Scientist: The target is the flagellar protein FlgN from Eubacteriales.

Target sequence: MEELLGLLDRLTVILGELTAVQKDVAASVHEDDLIRLGECMKKEQALSLSLRNIDQKRLRLQQQMGLEKITLSALPEQIDSMELREKVKDAAERLSAQYRIMQSAAEVARSALECSLHQVENMIAGLGLDPEHVKDHTITTGGPHTDFRA

Starting minibinder: DEERELIERFIRLFRLLLEYEETNPDPELVRAVMELAERRYPAAFAFLSRMRMLLEFAVRMGLEMTEAEREAARRRRR

Structure prediction before any mutation:
Amino acid sequence: MEELLGLLDRLTVILGELTAVQKDVAASVHEDDLIRLGECMKKEQALSLSLRNIDQKRLRLQQQMGLEKITLSALPEQIDSMELREKVKDAAERLSAQYRIMQSAAEVARSALECSLHQVENMIAGLGLDPEHVKDHTITTGGPHTDFRA
Amino acid sequence: DEERELIERFIRLFRLLLEYEETNPDPELVRAVMELAERRYPAAFAFLSRMRMLLEFAVRMGLEMTEAEREAARRRRR
């Protein structure tokens, strides 16, 4: 049981680190810092892999303890010791709370990324290019913006 | 398949920008747009991929409904 508490705490820490990365993604997009954005994607990948690895250890441990498929919220009810039950309950609540914080930060990052793609698409439209008709050597320059530079 | 559509759109836009750069009188502007696209679209794809992995984790923990269940609930609210 002490090992399970440790795994839950490690998952919570990783979710906190992911939260920080999601906020950094949003900031990088807002500041137009493309190098920082690339670094954020690498950090996110590494943290996601760590999360999966720790979760696999948790699943194996729960299987060994006869708690296979017991969800996070149901774990405290499986524990006879009142002291240990309360520790598991507290760990589960911290993990759940951190996940919600991470999810909220991820939605902000997603919105920032979607907005940044719209900016690119607007720039392409301003060049007079038609993304739906990429087929030949002739590129239409019928937008008013291309004549503006001449 | 949002990820696939995003990749396909990126490929089409990048080809168009490369051809336009060869013929445009302001190639520095086209190159700047290409640099943004090269960073922004792959980053968005990687982000969506990771969010899918995190949702799978959350479902295993009992923290989230499956994607199908979430979509069904959203449709009922409309």

All structures here, and all gains, losses and neutral effects, are computational estimates rather than measurements.

What does L63F+E64D do to the binder?

Colleague: It is predicted to destabilize the complex severely. In the binder's loop, L63 rests against target S96 and Y99, while E64 hydrogen-bonds to Y99 and forms a salt bridge with R100. Phenylalanine is bulkier and aspartate has less reach, so either could spoil the fit, but the mutant has no reliable modelled pose to check. We keep the starting design.

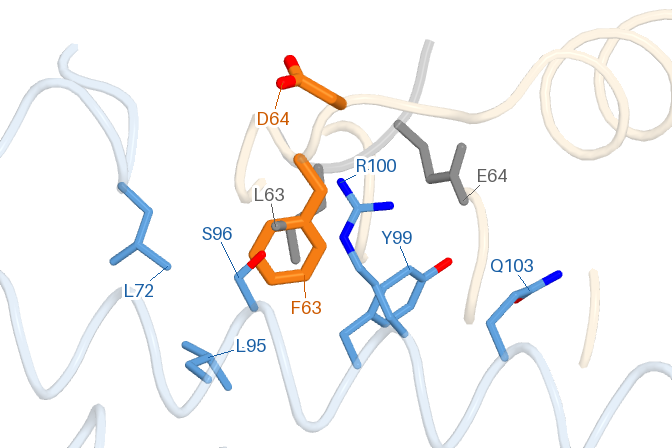
L63F+E64D near target S96, Y99 and R100, with old side chains gray, new ones orange and target residues blue. Each close-up shows one of several predicted models, with close polar atoms joined by dashes; some don't hold up in repeat predictions, and the text doesn't count them.

Scientist: How about L29F+L54M?

Colleague: That mutant is far inferior by the score. Both leucines sit on the binder's second helix, L29 against target L127 and L54 against target L18 and M102. The replacements are still hydrophobic, so shape may be the problem, though their positions are too uncertain to say.

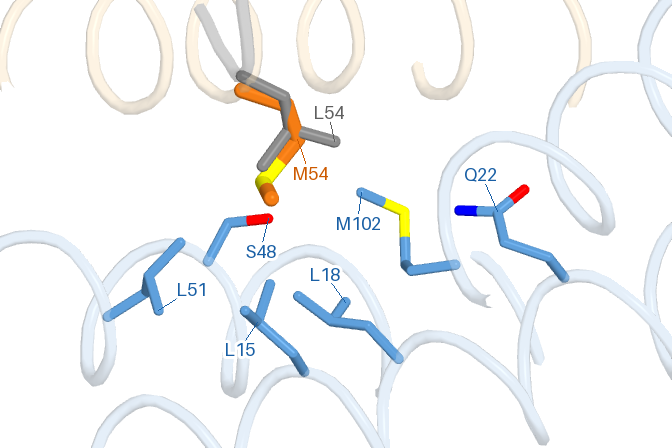
L54M with target L18, S48 and M102.

Scientist: And F47S+R50N, in the middle of that helix?

Colleague: The pair is predicted to destabilize the complex. Binder F47 covers target A106, A109, R110 and L113, and binder R50 lies along target E44 and Q45. The new contacts can't be trusted. Serine would leave much of the ring's space empty, a plausible cost, although this mutant can't separate the two mutations.

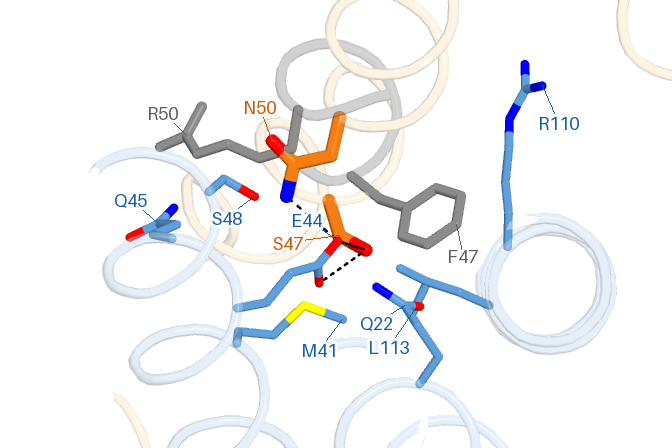
F47S+R50N with target E44, Q45, R110 and L113.

Scientist: What happens with L6V+M61Q?

Colleague: By the score it is much inferior, with no dependable pose. L6, on the binder's first helix, only grazes target L117. Binder M61 nestles among target R58, L72 and L95, and its backbone hydrogen-bonds to that of L72. I suspect polar glutamine is a poor match for those leucines, but the valine may contribute.

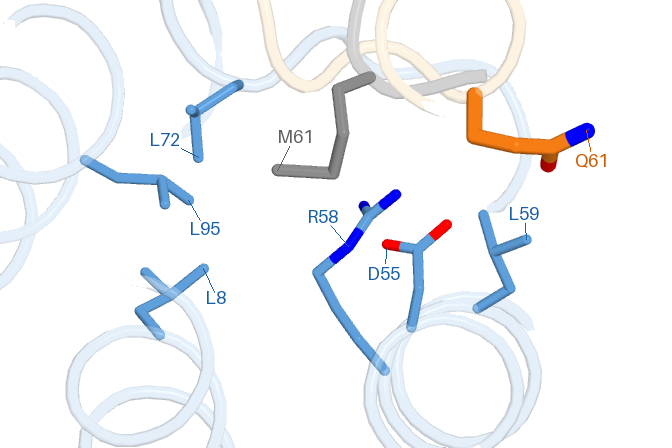
M61Q with target R58, L72 and L95.

Scientist: Does E19H+E64S change anything?

Colleague: It is predicted to destabilize the complex greatly. Binder E19, on the first helix, has no lasting contact with the target. Serine at 64 lacks the charge to pair with target R100 and may be too short to reach Y99. That is an inference, since the mutant can't be placed with confidence.

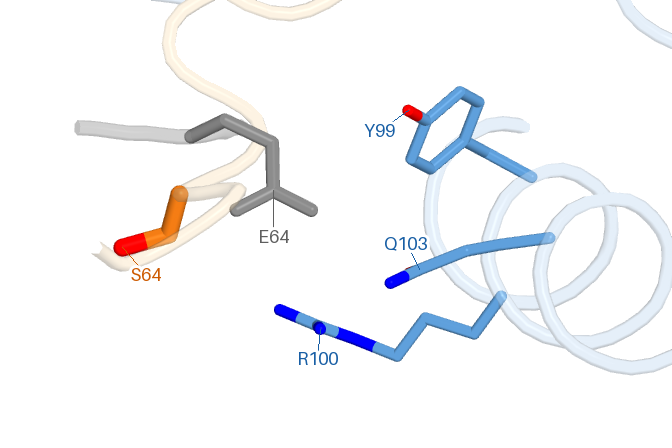
E64S with target Y99, R100 and Q103.

Scientist: What about E35S+F47D?

Colleague: It is inferior by the score, and its pose is unresolved. E35, on the binder's second helix, makes no steady target contact. Aspartate at 47 might seem a partner for target R110, but it would also put a charge against A106, A109 and L113, which probably prefer the ring.

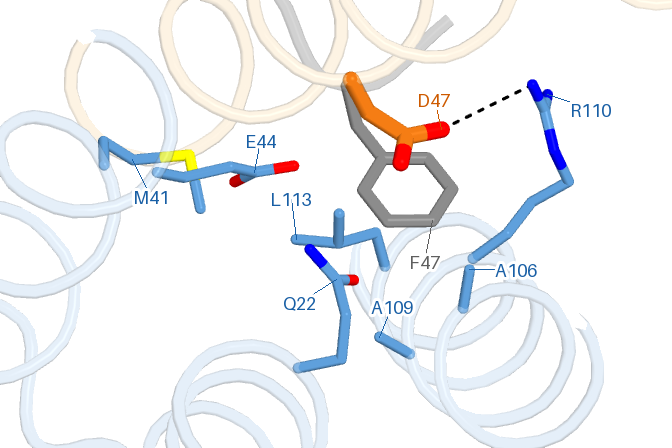
F47D with target A106, A109, R110 and L113.

Scientist: Take I7R+F14V, both on the first helix.

Colleague: This mutant is predicted to stabilize the complex and becomes the current lead. Neither position holds a steady target contact before or after, though binder L6 now settles against target L117. The helix may sit a little differently, but the contacts don't really explain the gain or credit either mutation.

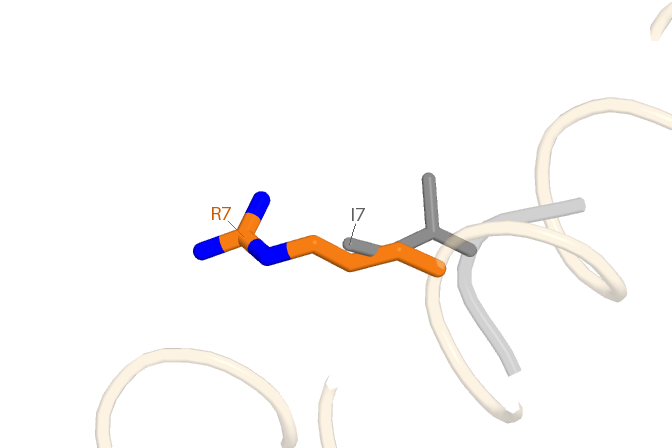
I7R, with no target residue close enough to be drawn.

Scientist: On that background, what does R60Y+M61I do?

Colleague: It is far inferior to the current lead by the score. Binder R60 forms a salt bridge with target D55, which tyrosine cannot keep. Isoleucine at 61 is hydrophobic, but branches near the backbone and may not reach between target L72 and L95 as methionine does. Without a trustworthy pose, both explanations are tentative.

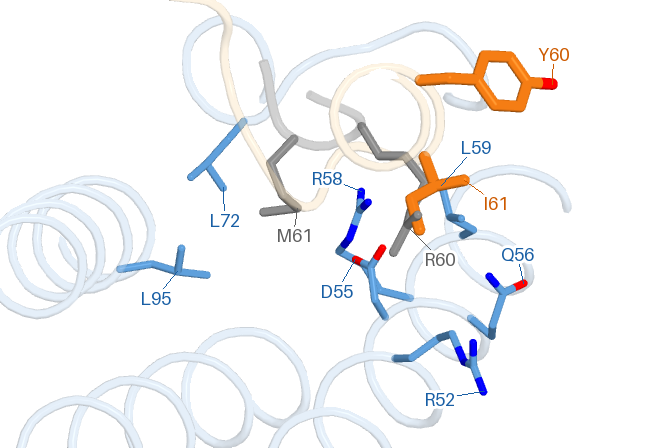
R60Y+M61I laid onto the earlier design's pose, with target D55, R58, L72 and L95.

Scientist: And L63Y+E64H in the loop?

Colleague: A large destabilization of the complex is predicted, with no clear placement. In the current lead, E64 hydrogen-bonds to target Y99 and Q103 and pairs with R100. Histidine gives up the negative charge, and tyrosine may crowd the spot L63 occupies beside target S96 and Y99.

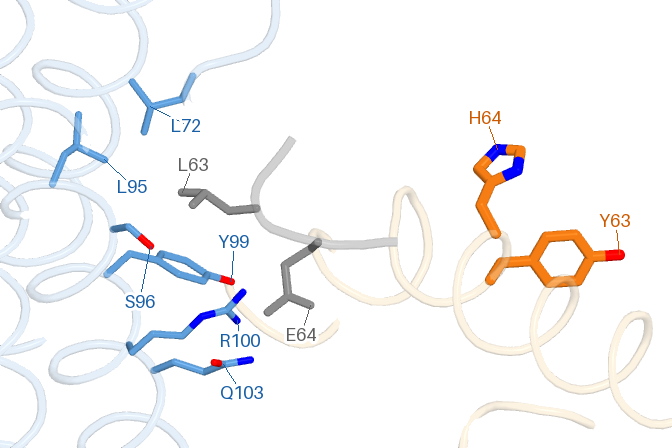
L63Y+E64H laid onto the earlier design's pose, with target S96, Y99, R100 and Q103.

Scientist: How does L29V+F57H fare?

Colleague: It comes out much inferior by the score. F57, on the binder's second helix, sits against target L11, L15, L51 and D55, a mostly greasy site that probably disfavors polar histidine. Valine at 29 could also fall short of target L127. The pose is too doubtful to distinguish these possibilities.

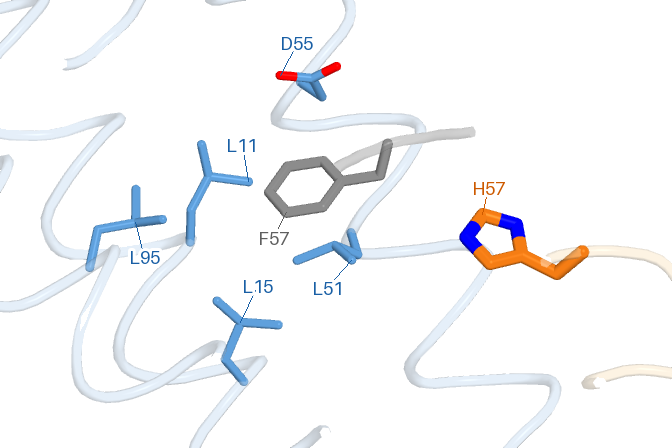
F57H laid onto the earlier design's pose, with target L11, L15, L51 and D55.

Scientist: What about R40S+F47L?

Colleague: It is predicted to destabilize the complex. On the binder's second helix, R40 makes a salt bridge with target D32 and hydrogen bonds with S116 and Q119, whereas serine keeps only a bond to S116. Leucine at 47 still touches target A109, R110 and L113, but loses M41 and A106. Elsewhere, binder M51 gains target R110, while binder R9, L13 and Y41 let go of target E132, P131 and V120, respectively. Both smaller side chains cover less, so either could account for the loss.

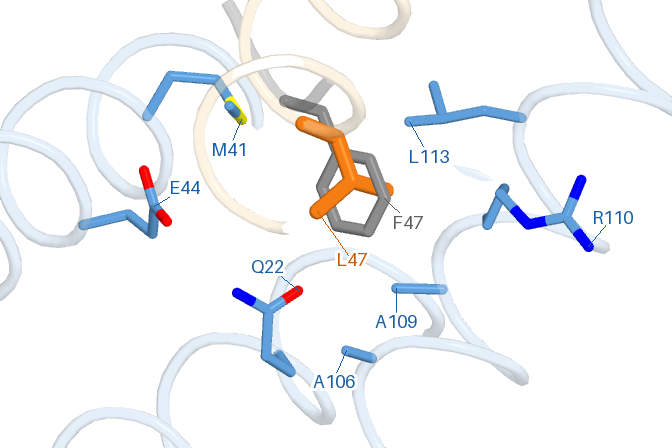
F47L with target M41, A106, A109, R110 and L113.

Scientist: Suppose we combine F57Y+L63F.

Colleague: By the score, that is far inferior, and no convincing pose emerges. Tyrosine would bring a hydroxyl toward the target leucines around binder F57. Phenylalanine again replaces L63 beside target Y99. Every mutant with a ring at 63 has done badly, though always alongside another mutation.

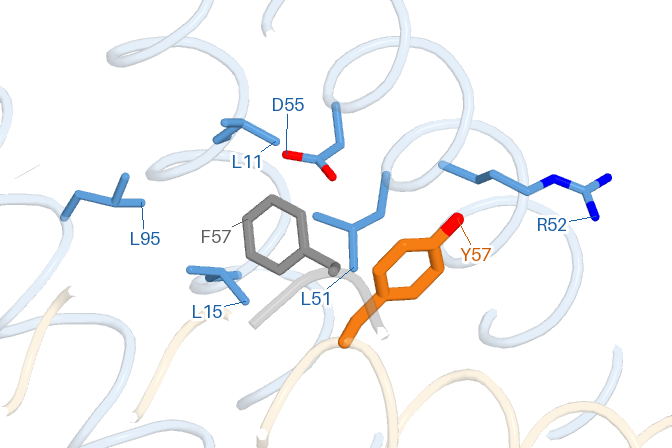
F57Y with target L11, L15, L51 and D55.

Scientist: What is the prediction for R9Y+L36N?

Colleague: It is predicted to destabilize the complex strongly. R9, on the binder's first helix, forms salt bridges with target E121 and E132, and L36, on the second, leans against target M123. The mutations remove a positive charge near acids and a nonpolar partner for methionine. Either could matter, and the new arrangement is uncertain.

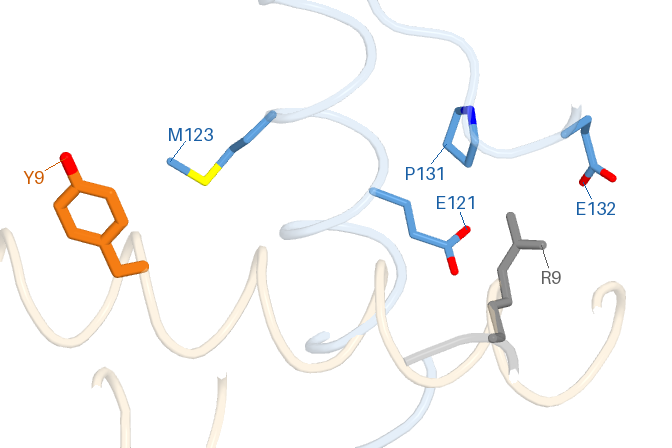
R9Y laid onto the earlier design's pose, with target E121, M123, P131 and E132.

Scientist: And L18R+E38I, one on each helix?

Colleague: That mutant is superior by the score, so it takes over as the current lead, keeping I7R+F14V. Neither the old nor the new side chains touch the target consistently. An effect on the binder's own fold or charge is possible, but the contacts offer no explanation.

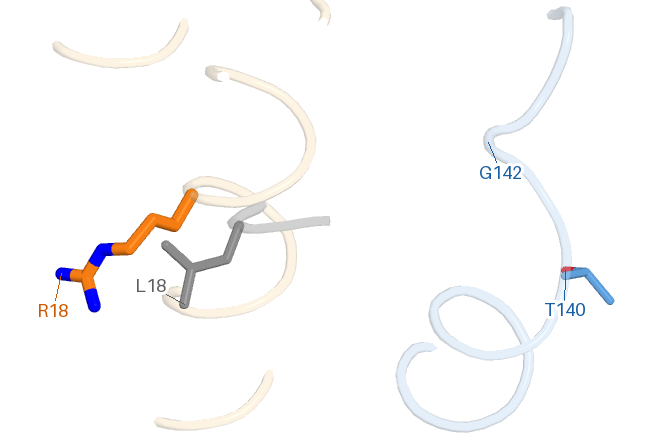
L18R with target T140 and G142.

Scientist: What does L16F+F57Y do from there?

Colleague: It is inferior to the current lead by the score. On the binder's first helix, F16 meets target L129 and V134 just as leucine does. Y57, however, leaves target L11, L15, L51 and D55 for R52. Some neighboring contacts form, such as binder R60 with target L59, but binder M53 loses target S48, M61 loses its backbone bond to target L72, and R40 loses a bond to target S116. This suggests the leucine-lined site rejects the hydroxyl, consistent with the other polar rings tried there, though F57Y is never tested alone.

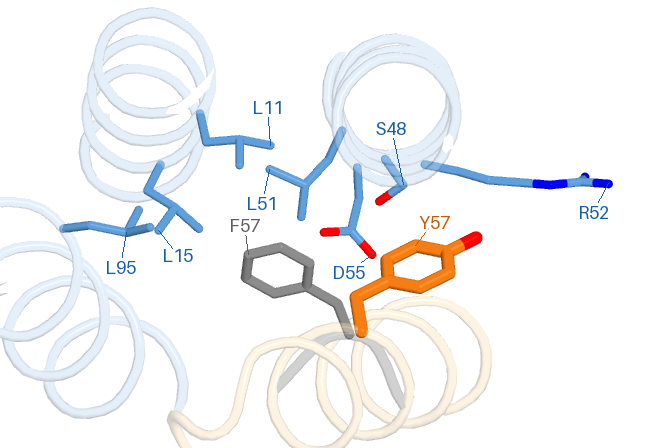
F57Y with target L11, L15, L51, R52 and D55.

Scientist: How about Y20A+R50N?

Colleague: It is predicted to stabilize the complex and becomes the current lead. On the binder's first helix, A20 still touches target L129 but gives up tyrosine's contact and backbone hydrogen bond with L127. N50 stays against target E44 and Q45, with its hydrogen bond moving from Q45 to E44. Binder M53 and L54 gain target L49 and L18, and binder L16 trades target V134 for P131. Smaller side chains may let the helices settle closer, though neither mutation earns separate credit. Since N50 is tolerated here, F47S looks the likelier cause of the earlier F47S+R50N loss.

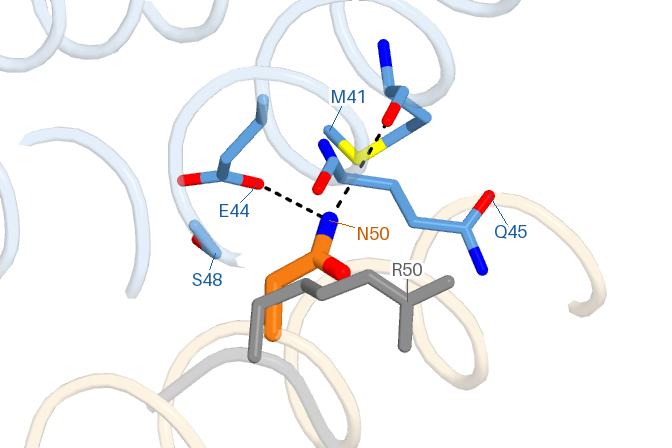
R50N with target M41, E44, Q45 and S48.

Scientist: Which design is best overall?

Colleague: That one, carrying I7R+F14V+L18R+Y20A+E38I+R50N. It is far superior to the start by the score, and its interface is predicted with confidence.

Final sequence: DEERELRERFIRLVRLLREAEETNPDPELVRAVMELAIRRYPAAFAFLSNMRMLLEFAVRMGLEMTEAEREAARRRRR

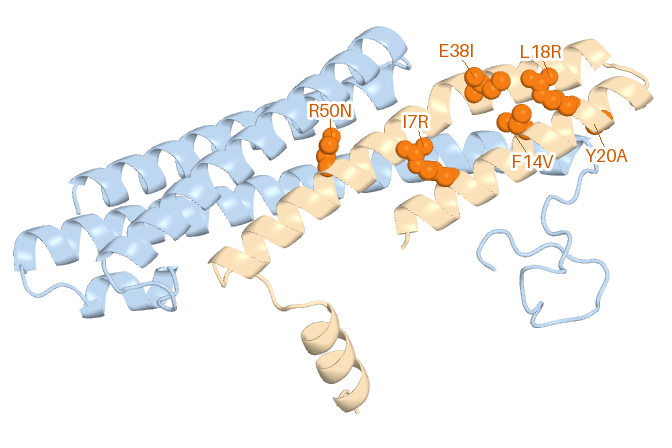
The whole final complex, with the target pale blue, the binder pale orange and side chains that differ from the start as orange spheres.

Scientist: So what does this target want from a binder?

Colleague: The predictions favor a long nonpolar face on the binder's second helix. That means phenylalanine at 47 over target M41, A109 and L113, phenylalanine at 57 among target L11, L15 and L51, and methionine at 61 by target L72 and L95. Leucines at 29, 36, 54 and 63 extend that surface, while the first helix's L13, L16 and L17 cover target I124, L129 and P131.

They also favor long, charged side chains opposite complementary charges: binder R9 with target E121 and E132, R40 with D32, R60 with D55, and E64 with R100. Alanine at binder position 20 and asparagine at 50 suit it together, and the other gains come from positions without steady target contacts.

The predictions argue against shrinking binder F47, putting polar groups at 57 or 61, placing rings at 63, and shortening or neutralizing the salt-bridging residues. Because every mutant changes a pair of positions, each preference remains an inference.